The target, an anti-sigma factor antagonist from an Anaerolineaceae bacterium (possibly one domain of it): MEIRTEIMKRTVLVTVSGEVNSATAPELDQLLREQIAAGHKNLVVNLQDVSFMSSAGLQALIGAQMKVRRMVPPGNVVLSEVPPRLKETFELVGFHHVFTLYDSNLEAVGSF

The starting binder, an antibody Fv with VH and VL chains: VH: EVQLVESGGGLVQPGGSLRLSCAASGFTYNVGGMHWVRQAPGKGLEWVASIILSILYTSYADSVKGRFTISADTSKNTAYLQMNSLRAEDTAVYYCARLVIGDSGPIGLLYWGQGTLVTVSS VL: DIQMTQSPSSLSASVGDRVTITCRASQSISNLLAWYQQKPGKAPKLLIYSADILLSGVPSRFSGSRSGTDFTLTISSLQPEDFATYYCQQAKRQIATFGQGTKVEIK

Residues are numbered sequentially along each chain as shown. All structures and binding effects here are computed estimates, and only experiments could confirm them.

The site combines two helical stretches of the target, Ser55 to Ile62 and Glu88 to Val98 (with a break at Gly94), and loop residues Glu19, Asn21, Ser22 and Phe52 to Ser54. It offers apolar side chains such as Leu58, Leu92, Val93 and Val98, plus the acids Glu19, Glu88 and Glu91. In the starting model, VH Ile101 packs against Ser54, Ser55, Leu58 and Val93, VH Asp103 hydrogen-bonds to Ser22, and VL Arg93 forms a salt bridge with Glu91.

Each trial modifies the incumbent, meaning the best design so far, and is compared with it.

### Trial 1: VH Ser54 to Asn, VH Gly102 to Phe

This pair of substitutions is predicted to weaken binding severely, so the starting design remains the incumbent. VH Ser54 in CDR-H2 lightly touches target Gln59 and Ile62, while VH Gly102 in CDR-H3 sits near Met53 and Ser54. The model cannot place either replacement with confidence. Bulky Phe in place of Gly may be hard to accommodate, but the pair can't be separated.

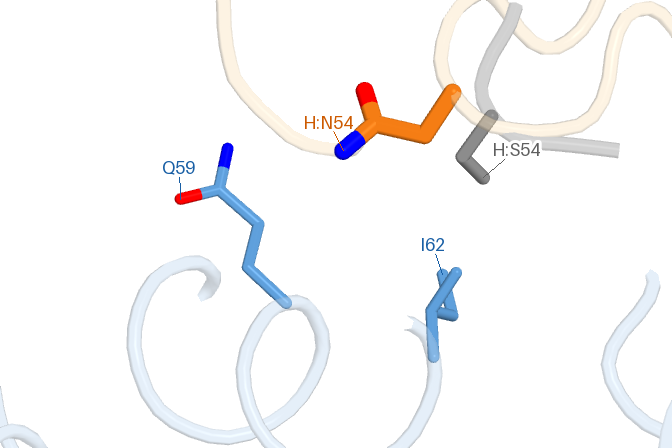
Close-up of VH Ser54 to Asn, with the old side chain in gray, the new one in orange and target residues Gln59 and Ile62 in blue. Here and below, any dashes link polar atoms that lie close in one sampled model; the text goes by what most predictions agree on, which may be fewer bonds.

### Trial 2: VH Leu99 to Asn, VH Gly102 to Met

Together these substitutions heavily impair predicted binding, and the incumbent stays. VH Leu99, in CDR-H3, packs against target Leu92 in the incumbent; VH Gly102 makes only light contact with Met53 and Ser54. Neither new side chain gets a reliable position. Polar Asn is probably a poor substitute for Leu beside an apolar leucine, though Met102 may share the blame.

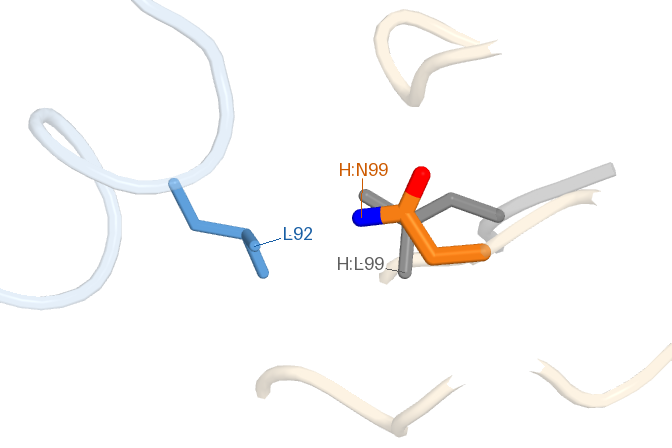
Close-up of VH Leu99 to Asn near target residue Leu92.

### Trial 3: VH Ser54 to Arg, VH Leu99 to Glu

The predicted effect is strongly negative, and the incumbent is unchanged. Ser54 begins with its slight contact to target Gln59 and Ile62, and Leu99 with its packing on Leu92. Once more, the modelled positions of both replacements are too uncertain to read. Glu brings a charge to a spot where Leu met an apolar partner, which plausibly hurts, but Arg54 changes at the same time.

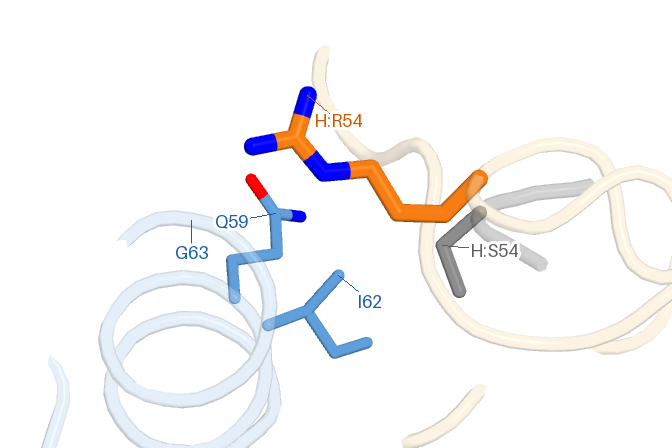
Close-up of VH Ser54 to Arg near target residues Gln59, Ile62 and Gly63.

### Trial 4: VH Tyr29 to Asp, VL Leu33 to Phe

This double substitution is predicted to improve binding and becomes the new incumbent. VH Tyr29, in CDR-H1, packs on target Ser55, Ala56 and Gln59; Asp29 instead hydrogen-bonds to Ser55. The backbone hydrogen bond from VH Ile101 to Ser55 disappears. VL position 33, in CDR-L1, has no steady target contact before or after. A small, polar Asp may suit Ser55 well, but neither substitution is tested alone.

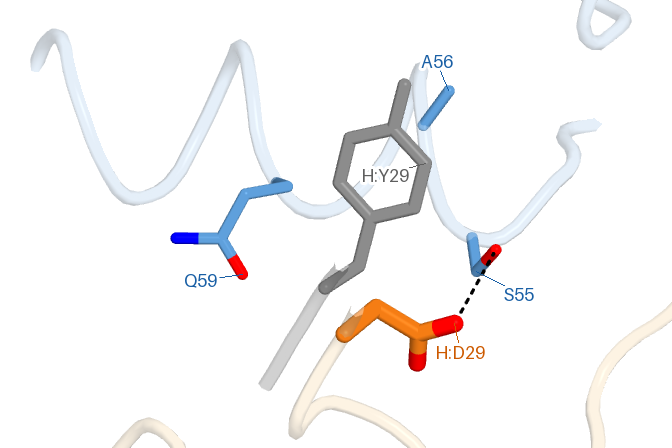
Close-up of VH Tyr29 to Asp near target residues Ser55, Ala56 and Gln59.

### Trial 5: VH Tyr57 to Thr, VH Leu99 to Phe, VL Ser30 to Gly, VL Leu32 to Lys

In silico, this set underperforms the incumbent by a wide margin and is dropped. VH Tyr57 packs on and hydrogen-bonds to target His97, whereas Thr57 only grazes it. VL Leu32 packs on Glu88, but Lys32 makes slight contact despite its opposite charge. VL Gly30 loses Ser30's light touch on Glu88. Phe99 still packs on Leu92, and VL Gln94 gains a hydrogen bond to that residue's backbone, while VH Val31 no longer packs on Val93. The smaller Thr and Gly side chains may simply leave less contact.

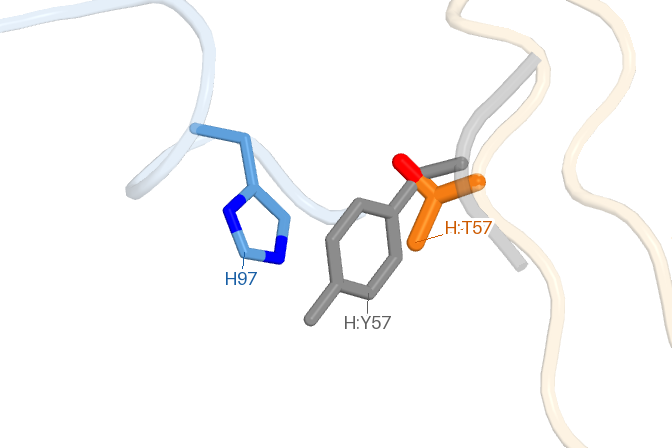
Close-up of VH Tyr57 to Thr near target residue His97.

### Trial 6: VH Ser54 to Tyr

This single substitution is predicted to strengthen binding, and it is carried forward as the new incumbent. Ser54 barely reaches target Ile62. Tyr54 packs on Ile62, Phe95 and Val98 and hydrogen-bonds to the backbone of Val93 and Gly94. In exchange, VH Ile55 stops packing on Gly94 and VH Tyr57 loses its hydrogen bond to His97. A large aromatic side chain that also carries a hydroxyl likely suits this mostly apolar patch.

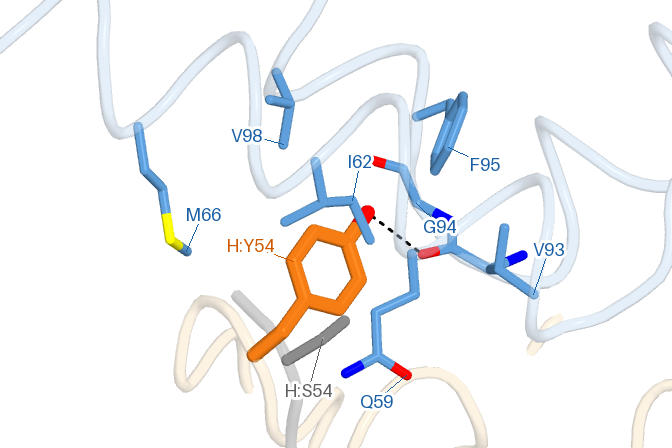
Close-up of VH Ser54 to Tyr near target residues Gln59, Ile62, Met66, Val93, Gly94, Phe95 and Val98.

### Trial 7: VH Gly105 to Tyr, VL Gln94 to Arg

The predicted effect is negative, so the incumbent holds. VH Tyr105 touches target Phe52 as lightly as Gly105 did, and VL Arg94 packs on Leu92 where Gln94 only brushed it. Nearby, VH Ser104 gains a hydrogen bond to Glu19 but leaves Phe52, and VH Pro106 no longer packs on Thr89. VH Ile101 picks up packing on Phe52, as does VH Asp103 on Ser22. With gains and losses this mixed, the contacts don't explain the result.

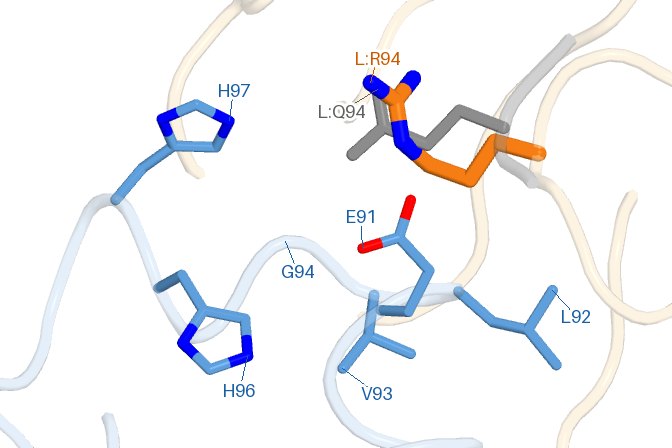
Close-up of VL Gln94 to Arg near target residues Glu91, Leu92, Val93, Gly94, His96 and His97.

### Trial 8: VH Ser104 to His

Predicted binding is essentially unchanged, and the incumbent is kept. Both Ser104 and His104, in CDR-H3, pack on target Phe52. The only other difference is that VH Tyr54 now also packs on Val93. A near-neutral outcome fits a substitution that keeps the same partner.

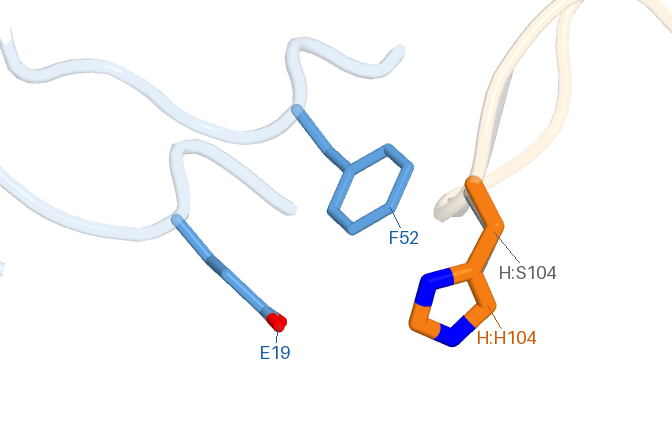
Close-up of VH Ser104 to His near target residues Glu19 and Phe52.

### Trial 9: VH Gly102 to Leu, VH Asp103 to Tyr, VH Ser104 to Gly, VL Ser30 to Asn

This combination is predicted to diminish binding greatly, and the incumbent survives. VH Asp103 packs on target Asn21 and hydrogen-bonds to both the side chain and backbone of Ser22; Tyr103 gives that up and packs on Phe52. VH Leu102 makes only light contact with Phe52. Gly104 contributes a backbone hydrogen bond to Thr89, and VL Asn30 keeps Ser30's hydrogen bond to Glu88. VH Ile101 also loses its packing on Ser54 and Ser55. Losing the polar match at Ser22 is a likely factor, though four changes are entangled.

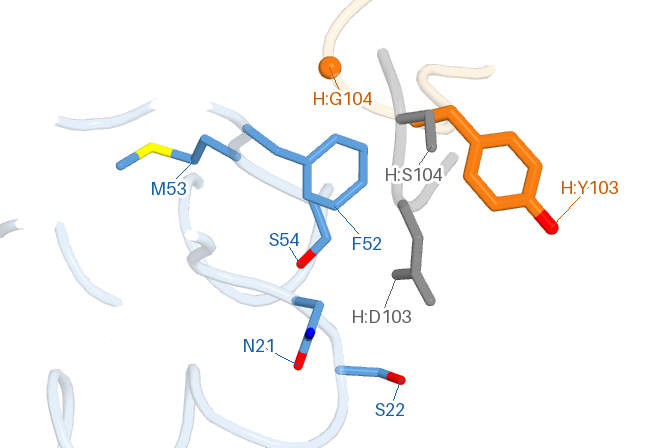
Close-up of VH Asp103 to Tyr and VH Ser104 to Gly near target residues Asn21, Ser22, Phe52, Met53 and Ser54.

### Trial 10: VH Ser104 to Arg, VL Leu32 to Phe, VL Ala91 to Leu, VL Lys92 to Tyr

As a group, these substitutions outperform the incumbent in silico and replace it. VH Arg104 keeps the packing on target Phe52 and adds a salt bridge with Glu19. VL Phe32 extends Leu32's packing on Glu88 to Thr89 and Leu92, and VL Leu91 packs on Leu92 where Ala91 barely met it. VL Tyr92 has no steady contact. VL Arg93 now pairs with Glu91, while VL Ser30 drops its hydrogen bond to Glu88. Opposite charge at Glu19 and larger apolar side chains near Leu92 plausibly help, but their shares are unknown.

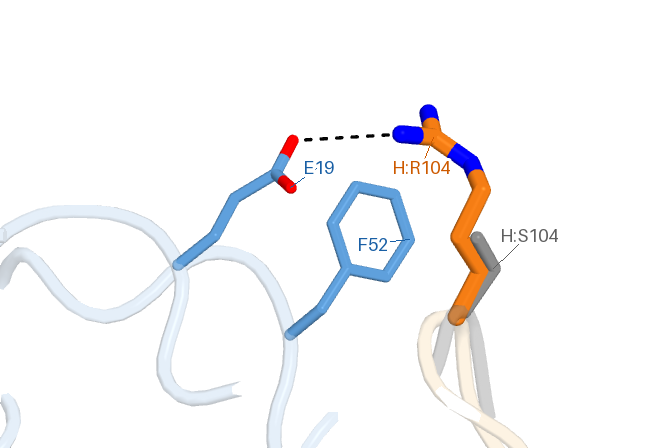
Close-up of VH Ser104 to Arg near target residues Glu19 and Phe52.

### Trial 11: VH Tyr54 to Ser, VH Arg104 to Asn

The pair is predicted to impair binding, leaving the incumbent in place. Ser54 gives up Tyr54's packing on target Ile62, Phe95 and Val98 and its hydrogen bond to the Val93 backbone. Asn104 loses the salt bridge with Glu19 and only skims Phe52. VH Tyr57 does regain its hydrogen bond to His97. The loss of Tyr54's large aromatic surface probably matters, in line with trial 6, where that position changed alone.

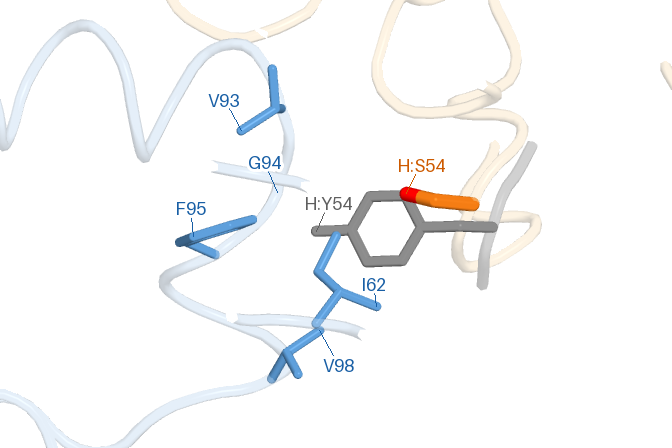
Close-up of VH Tyr54 to Ser near target residues Ile62, Val93, Gly94, Phe95 and Val98.

### Trial 12: VH Ile52 to Arg

Made alone, this substitution is predicted to weaken binding dramatically, and the incumbent stands. Ile52, in CDR-H2, packs on target Val93. Arg52 still does, and it adds a hydrogen bond to the backbone of Leu92. Meanwhile, VH Tyr54 loses its packing on Phe95 and Val98 and its hydrogen bond to the Val93 backbone. A charged side chain is probably unwelcome in such apolar surroundings, even with a new hydrogen bond.

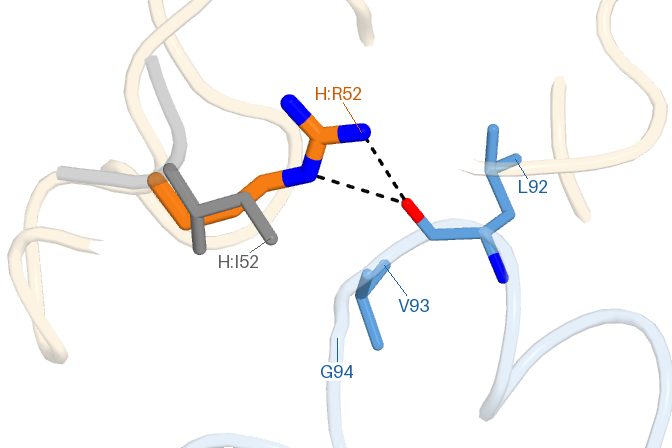
Close-up of VH Ile52 to Arg near target residues Leu92, Val93 and Gly94.

### Trial 13: VH Asp29 to Tyr, VH Ile52 to Met, VH Tyr57 to Thr, VL Arg93 to Met

Predicted binding is weaker with these four substitutions, and the incumbent remains. VH Tyr29 packs on target Ser55, Ala56 and Gln59 but lacks Asp29's hydrogen bond to Ser55. Met52 still packs on Val93, and Thr57 on His97. VL Met93 touches Glu91 without the salt bridge Arg93 made. VH Ile101 gains backbone hydrogen bonding to Ser55, yet VH Tyr54 again loses Phe95 and Val98. The missing charge pair at Glu91 is one plausible cost among several.

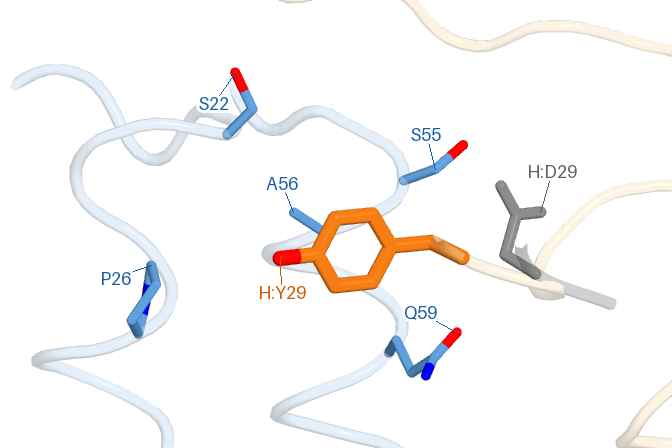
Close-up of VH Asp29 to Tyr near target residues Ser22, Pro26, Ser55, Ala56 and Gln59.

### Trial 14: VH Gly102 to Trp, VL Phe32 to Gly

The predicted effect is negative, and the incumbent is retained. VH Trp102, for all its size, touches target Met53 and Ser54 no more firmly than Gly102 did. VL Gly32 loses all of Phe32's packing on Glu88, Thr89 and Leu92. With no side chain, Gly cannot replace that contact, which likely contributes.

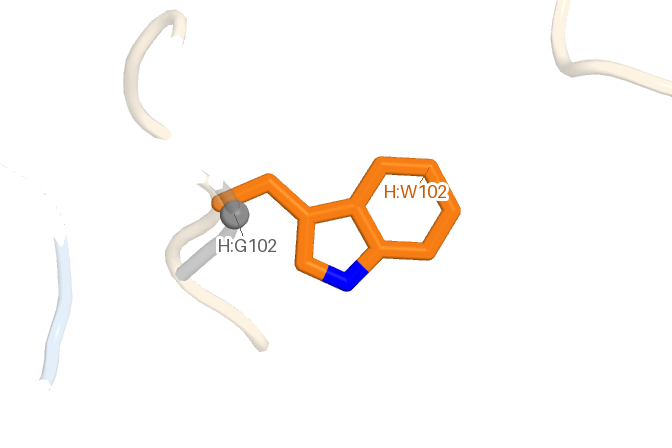
Close-up of VH Gly102 to Trp, where no target residue is close enough to be drawn.

### The final design

The overall best is the design from trial 10, which also carries the substitutions from trials 4 and 6. It is predicted to bind far more strongly than the starting design: VH: EVQLVESGGGLVQPGGSLRLSCAASGFTDNVGGMHWVRQAPGKGLEWVASIILYILYTSYADSVKGRFTISADTSKNTAYLQMNSLRAEDTAVYYCARLVIGDRGPIGLLYWGQGTLVTVSS VL: DIQMTQSPSSLSASVGDRVTITCRASQSISNFFAWYQQKPGKAPKLLIYSADILLSGVPSRFSGSRSGTDFTLTISSLQPEDFATYYCQQLYRQIATFGQGTKVEIK

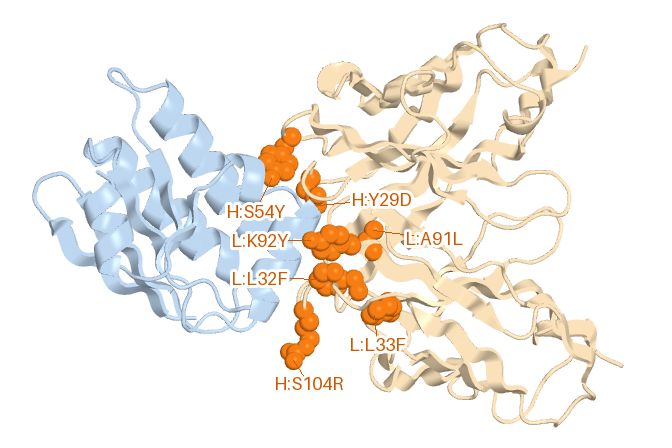
The whole final complex, with the target in pale blue, the binder in pale orange and the side chains that differ from the start as orange spheres.

### What this target wants from a binder

The clearest lesson concerns CDR-H2. The predictions favor a large aromatic with a hydroxyl, Tyr, at VH 54, facing target Ile62, Phe95 and Val98. They favor apolar Ile at VH 52 against Val93, and Arg there is costly even on its own.

In CDR-H3, the predictions favor apolar Leu at VH 99 against Leu92, with polar or charged replacements appearing only in losing combinations. Asp at VH 103 suits Ser22, and Arg at VH 104 can pair with Glu19, although Ser and His at 104 score alike. Gly102 is best left alone: Phe, Met, Leu and Trp all sit in losing sets, though never tested singly.

At VH 29, Asp looks preferable to Tyr beside Ser55, but other changes came along both times. On the light chain, the predictions lean toward an aromatic at VL 32 near Glu88, Thr89 and Leu92, and toward keeping Arg at VL 93 for Glu91. Both rest on combined substitutions.

What to avoid, then, is charge against the Leu92 and Val93 surface, and trading away side chains that already pair with the target's acids or its Ser22.